# Designing a minibinder for a corrinoid adenosyltransferase

An aspartate stands out on one helix of this bacterial corrinoid adenosyltransferase, with a lysine to one side and a largely nonpolar surface to the other. A 76-residue minibinder is modelled against this site. Nothing here is measured: all structures and outcomes are computed predictions.

Target sequence: MKKGLVHIYTGTGKGKTTASVGLAARALGQGQGFTVVYAHFMKRPELYGYHEIDSLKALGATVLGFTDGHPHFNKTLKPEDLRKQVADALVYLSGYCVTSAPDLLIMDEILICVRDGFLDEADLIRFIELKPQSTELILTGRGATRGLIEKADYVSEINKVKHPYDEGMASRKGIEF

Starting binder: MTFFEALAISINPGMQGRAAEAMKTLREGAERGDPEVLRAVEAVLADPEVTPVQKENLQLVYDRLREILEEALRRQ

The two are predicted to dock like this:
């Protein structure tokens, strides 16, 4: 790509992560050395079996994880430690971009890190501004801020219209997770 | 893992999912006020086999670790 753009997938509905994974699958399908990095936040794949991660690895994506989930679901994770983990991720990914300039970088659930106070908005904006020109950047999560939306080229809002959870249905392997 | 191992992982984009462990090792060294963390970065920066882009990456890591170390020492 000559110029990489910034996408935000936000909103309260199901589909934000799935959309980003679909974009990665399309990108990896073109071949020709196209590089994809998928960095996830707020997830514990080793405990919950996020099957899209297995698929992305099989397709040739680099998959990175820096956080031990969200304090709401991991009672041993202190908010201050999560802030450190997110900061570690930003430093590492900044250096990764300098060294490799991936064609596509997905930061899944990073917007929740900003919403919930684990990452300063200004630091994410600086990351966006300093990204390699050629890197397509995808940011996902609920609660995109006005400042981040203003920095994006695409903003897609996925909102819940109807969901079986509201009627007591449990999550199903391979579909919800 | 050693500081040198962590630094090698931090500048090598092909390393297997150990990036978080590497960054944590470096950060925790700085948090406990261990001056060897910055000395290790300085030694790797001086290594002629380290490429210019890897040095640029290392400078980002150095700046972060220095901030953490200075804060840790101020608290002592």
């Amino acid at each position: 790509m000559k110029k990489g753009l910034v996408h935000i997938y936000t909103g309260t509905g199901k589909g934000k992560t799935t959309a980003s994974v679909g974009l990665a699958a399309r990108a990896l399908g073109q071949g020709q050395g196209f590089t994809v990095v998928y960095a996830h936040f707020m997830k514990r794949p080793e405990l919950y079996g996020y099957h899209e991660i297995d698929s992305l690895k099989a397709l040739g994506a680099t998959v990175l994880g820096f956080t031990d989930g969200h304090p709401h679901f991991n009672k041993t994770l202190k908010p201050e430690d999560l802030r450190k983990q997110v900061a570690d991720a930003l430093v590492y990914l900044s250096g990764y971009c300098v060294t490799s300039a991936p064609d596509l970088l997905i930061m899944d659930e990073i917007l929740i890190c900003v919403r919930d106070g684990f990452l300063d908005e200004a630091d994410l904006i600086r990351f966006i501004e300093l990204k390699p020109q050629s890197t397509e950047l995808i940011l996902t999560g609920r609660g995109a801020t006005r400042g981040l939306i203003e920095k994006a080229d695409y903003v897609s809002e996925i909102n819940k219209v109807k969901h079986p959870y509201d009627e007591g249905m449990a999550s199903r392997k391979g579909i919800e997770f | 893992m050693t500081f040198f191992e962590a630094l090698a992982i931090s500048i090598n984009p092909g390393m297997q999912g150990r990036a978080a462990e590497a960054m944590k090792t470096l950060r925790e060294g700085a948090e406990r006020g261990d001056p060897e963390v910055l000395r290790a970065v300085e030694a790797v920066l001086a290594d002629p086999e380290v490429t210019p882009v890897q040095k640029e990456n290392l400078q980002l890591v150095y700046d972060r670790l220095r901030e953490i170390l200075e804060e840790a020492l101020r608290r002592q």

The aspartate is target D88. Binder helix 2 makes salt bridges to it and to target K84, and covers target F66 and Y92. Binder helix 4 follows the target helix from A87 to T99. Each round makes one or more swaps in the best binder so far, called the reference.

## Helix 4 along the target helix

Does E56Y/N57M/R64Y reduce predicted binding to the target? No, it increases it, and this variant becomes the reference. Binder Y64 keeps the arginine's contacts with target A87 and V91 and adds hydrogen bonds to the side chain and backbone of D88. Binder Y56 still rests on target V98, while M57 trades hydrogen bonding for packing alone at target G95 and T99. Elsewhere, binder Q16 gains a hydrogen bond to target T62. No single swap can take the credit.

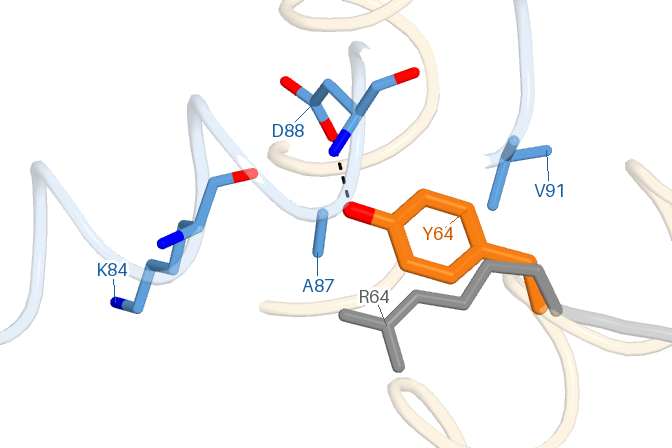
R64Y beside target K84, A87, D88 and V91, with the old side chain gray, the new one orange and the target's residues blue. Dashes in these pictures mark polar contacts in a single prediction; a bond that most other predictions lack is treated as absent in the text.

If Q16E/E31Q/Y64F were built, would it bind better than the reference? Probably not; they are predicted to be even, so the reference stays. Binder E16 hydrogen-bonds to target Y96 instead of T62, Q31 touches target K84 without a salt bridge, and F64 lets go of target D88. Either the lost bonds matter little or the new one offsets them.

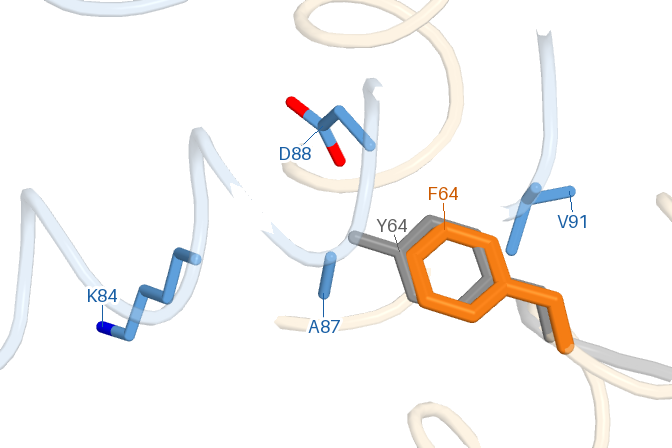
Y64F beside target K84, A87, D88 and V91.

Is Y64L expected to increase affinity? No; a large decrease is expected, and tyrosine stays. Leucine reaches only target V91, giving up A87 and D88, and binder Q16 loses its hydrogen bond to target T62. Given the previous round's phenylalanine, the reach of a ring may matter more than the hydroxyl.

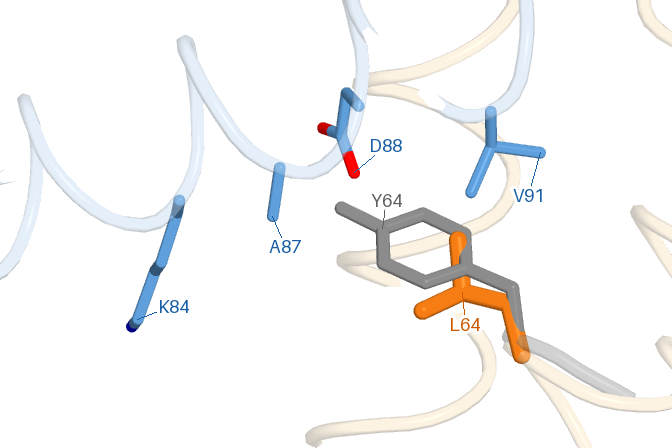
Y64L with target K84, A87, D88 and V91.

Does V53D make the binder hold the target better? Yes, predicted binding goes up, and D53 joins the reference. Aspartate lies against target V98 and T99 just as valine does, so the contacts do not explain the gain.

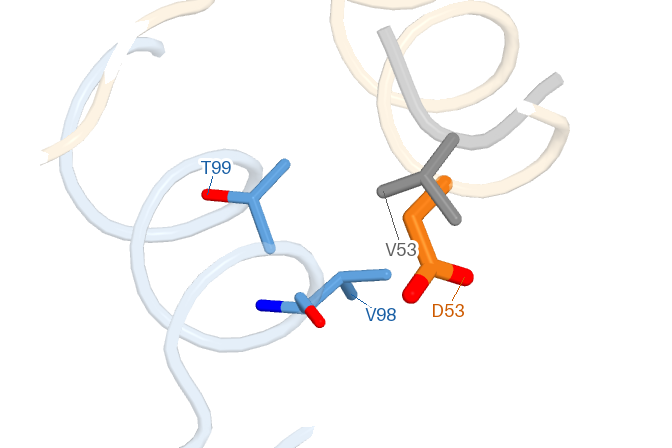
V53D next to target V98 and T99.

## Both flanks of the target's aspartate

Is A19K/E31D/L60F a weaker or stronger partner for the target? Much weaker, by prediction, and it is set aside. Binder K19 adds a hydrogen bond to target Y92, D31 keeps the salt bridge to target K84, and F60 spreads from target S94 onto G95 and V98. Yet the binder shifts, and its D53 leaves target V98. The larger side chains may not fit the original seating.

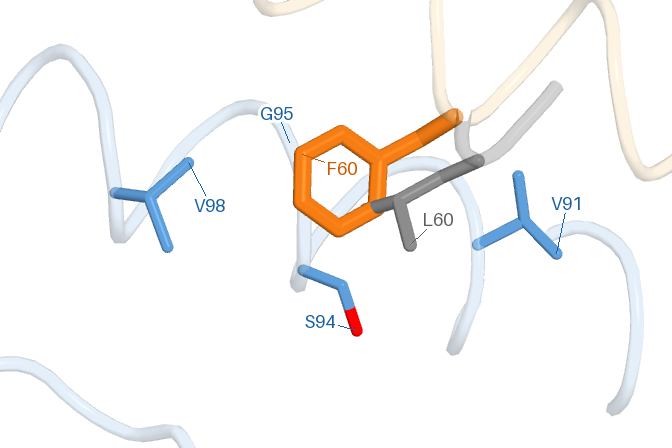
L60F among target V91, S94, G95 and V98.

Does K24R reduce binding? No, predicted binding holds, and the reference keeps its lysine. Binder K24 only grazes target D88, whereas arginine forms a salt bridge with target D68. Such a bridge may gain little because both charges must give up contact with water.

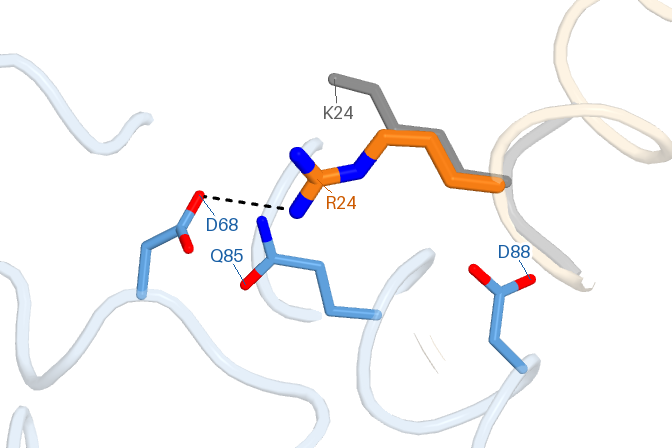
K24R near target D68, Q85 and D88.

Assuming Y56E/Y64R were made, would it beat the reference? Probably not; it is predicted to fall far short, so both tyrosines stay. Binder E56 still meets target V98, and R64 still covers target A87, D88 and V91, with a salt bridge to D88 replacing tyrosine's hydrogen bonds. Charged chains seem a poor substitute for rings at one or both positions.

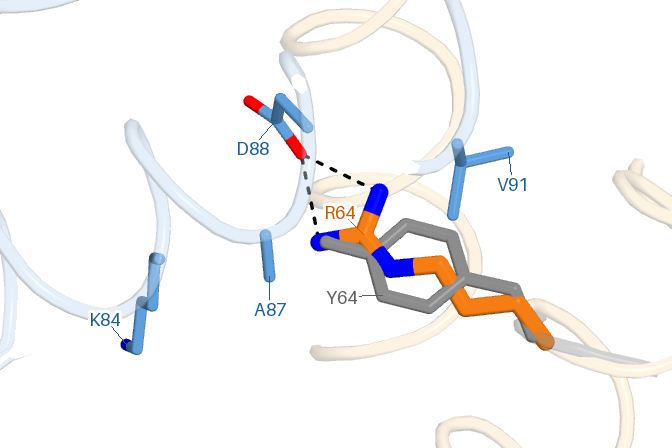
Y64R facing target K84, A87, D88 and V91.

Should we expect S10R/K24E to raise affinity? No; a steep drop is expected, and neither swap is kept. In the reference, binder S10 and K24 just brush target Y92 and D88, respectively. The variant cannot be placed reliably, so crowding by arginine and repulsion between glutamate and target D88 are only guesses.

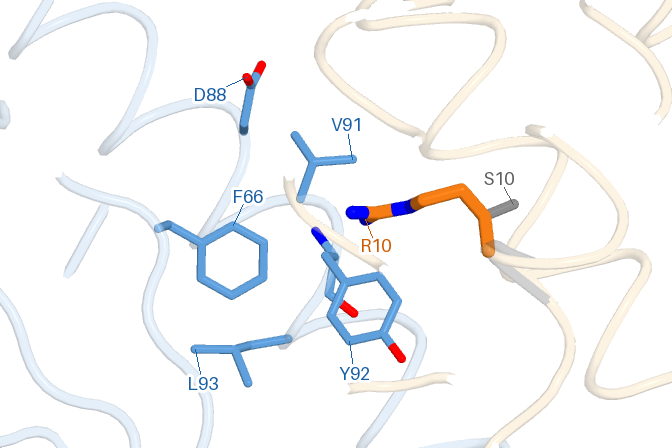
S10R, overlaid on the earlier design's pose, with target F66, D88, V91, Y92 and L93.

## Along helix 2 and across to helix 4

Does Q16G improve binding? No, computed binding stays about the same, and the reference stands. Glutamine rests against target T62 and L64, while glycine hardly reaches target L64 and Y92. Binder P13 meanwhile gains contact with target Y96. The glutamine side chain looks dispensable.

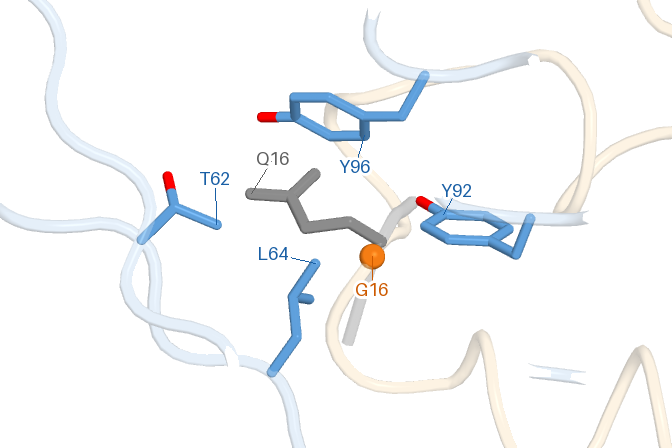
Q16G near target T62, L64, Y92 and Y96.

Does R27M make a weaker or stronger partner? A far weaker one, the prediction suggests, so arginine stays. Binder R27 lies along target K84 and D88 and forms a salt bridge with the latter. With methionine, no dependable arrangement of the complex emerges. Since methionine is long but neutral, the charge pairing probably matters, despite the positive target K84 nearby.

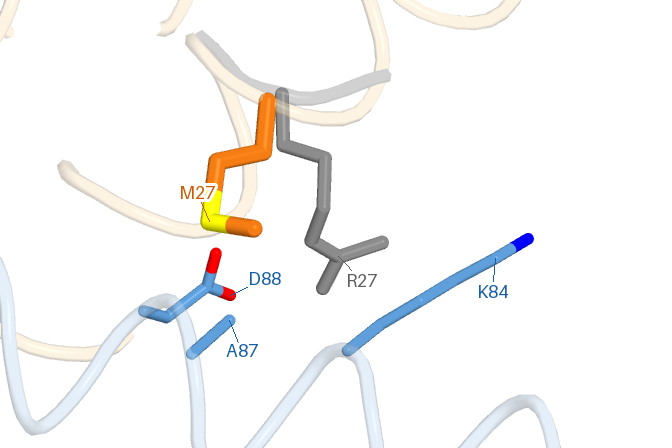
R27M, overlaid on the earlier design's pose, with target K84, A87 and D88.

Does Q16T/M23N/V61W reduce binding? Yes, predicted binding falls sharply, and the swaps are discarded. Binder T16 adds contact with target Y96, and W61 reaches target V91 and Y92 where valine only skims V91. However, binder N23 loses methionine's contact with target V91, A19 and A20 leave target F66, and D53 leaves target V98. A short polar residue amid nonpolar packing, a bulky tryptophan, or both could be responsible.

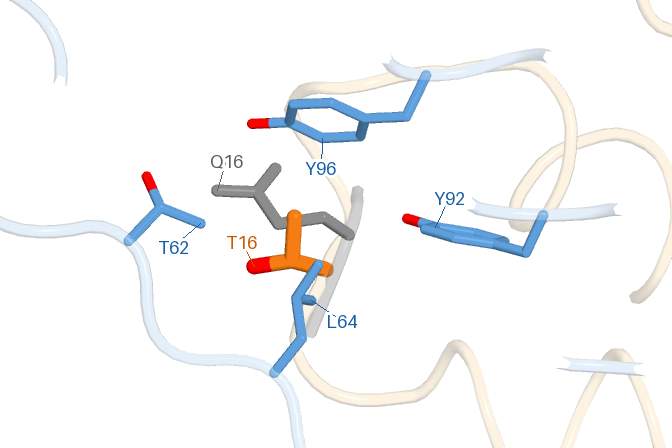
Q16T with target T62, L64, Y92 and Y96.

Would E31V/Y56F/Y64R, once built, outdo the reference? Probably not; its modelled binding is far poorer, and it is dropped. The swaps remove binder E31's salt bridge to target K84, alter the ring on target V98 and replace the tyrosine bonded to target D88. The new contacts are too uncertain to read, though both variants that restore binder R64 fare badly.

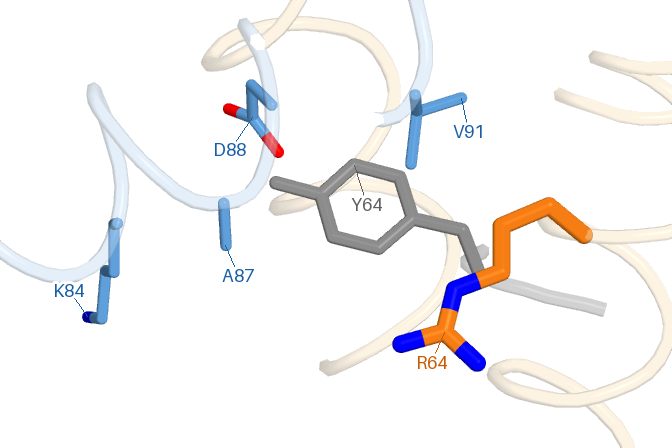
Y64R alongside target K84, A87, D88 and V91.

Is E31I expected to increase affinity? No; a decrease is expected, and glutamate stays. Isoleucine still touches target K84 but cannot pair with its charge. Glutamine is tolerated here in an earlier combination, so the lysine may simply prefer a polar neighbour.

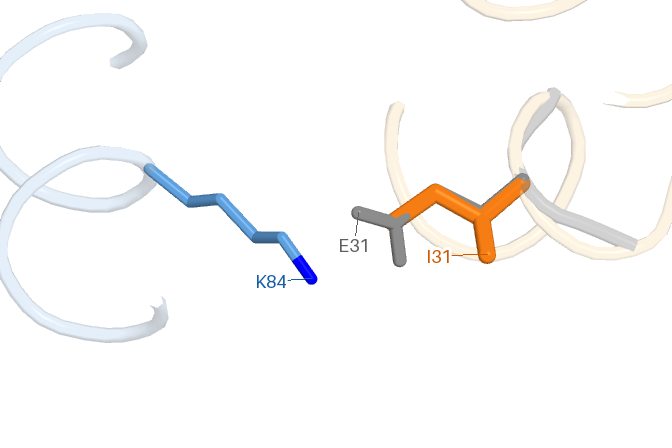
E31I beside target K84.

## The target's aromatic patch and its surroundings

Does M57H help the binder bind? No, predicted binding is about level, and methionine remains. Both side chains sit against target Y92 and G95, which suggests that either can fill this space.

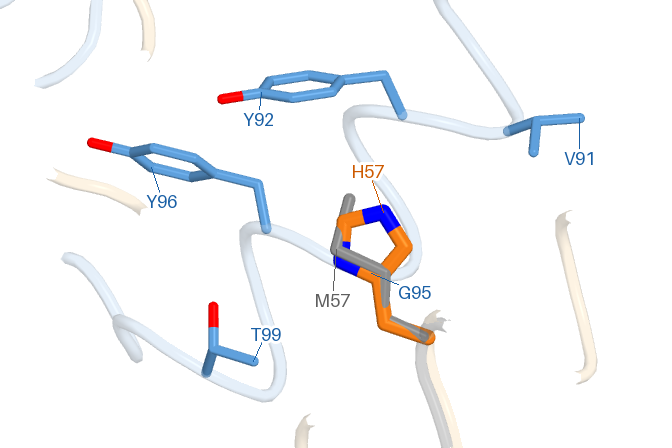
M57H among target V91, Y92, G95, Y96 and T99.

Is Q16A/A20P a weaker or stronger partner? Stronger, it appears from the prediction, and it becomes the reference. Binder A16 meets target Y96 in place of T62 and L64, while P20 keeps alanine's contact with target F66. Proline often sits well on aromatic rings and may stiffen this early part of helix 2, but neither swap is tested alone.

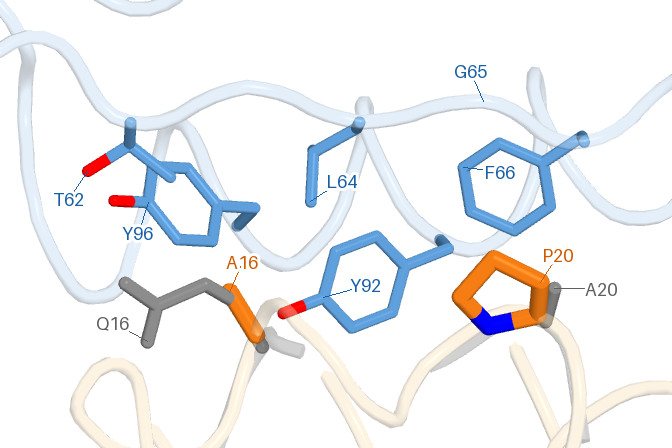
Q16A/A20P with target T62, L64, G65, F66, Y92 and Y96.

Does D53E/Q54F/Y64F reduce binding? Yes, computed binding declines, and the reference is unchanged. Binder E53 keeps target V98 and T99, and F54 settles on target T99, which glutamine scarcely reaches. Binder F64 loses the hydrogen bonds to target D88. That loss may contribute, but the same swap appears earlier without net cost, so the cause is unresolved.

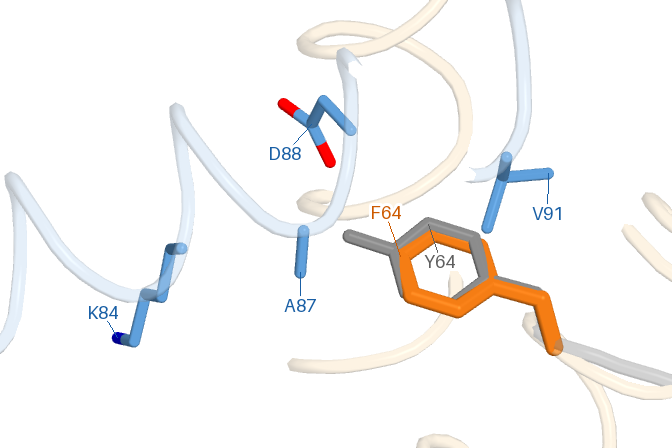
Y64F near target K84, A87, D88 and V91.

If A8S were built, would it beat the reference? Probably not; the two are predicted to bind about equally, and alanine stays. Neither residue makes lasting contact with the target from this spot in binder helix 1.

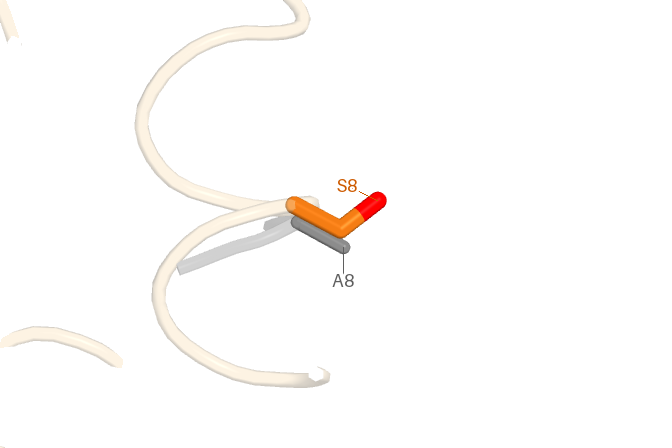
A8S, with no target residue close enough to draw.

## The whole interface

The best design carries Q16A/A20P/V53D/E56Y/N57M/R64Y. It is predicted to bind far better than the starting binder, and its interface is modelled with confidence.

Final binder: MTFFEALAISINPGMAGRAPEAMKTLREGAERGDPEVLRAVEAVLADPEVTPDQKYMLQLVYDYLREILEEALRRQ

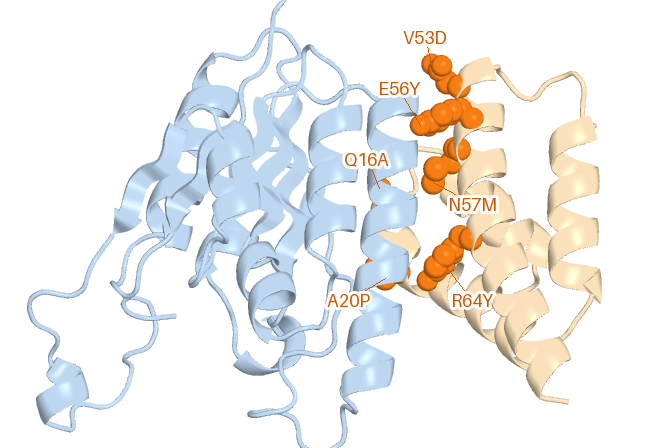
The final complex, with the target pale blue, the binder pale orange and side chains that differ from the start as orange spheres.

The predictions favor a binder that surrounds target D88, with arginine at position 27 for a salt bridge and an aromatic ring, preferably tyrosine, at 64 to cover target A87 and V91 as well. They also favor a polar partner for target K84, such as binder E31.

Around this core, the favored design keeps binder M23 on target V91 and Y92, and puts compact residues at 16, 19 and 20 against the target's aromatic patch of F66, Y92 and Y96. Binder D53, Y56, M57 and L60 follow the rest of the target helix, with aspartate preferred over valine at 53 and histidine tolerated at 57.

In the binder, the predictions argue against leucine at 64, methionine at 27 and isoleucine at 31. With less certainty, because the swaps come in groups, they also discourage arginine at 10 or 64, glutamate at 24 or 56, a short polar residue at 23, and extra bulk at 19, 60 or 61.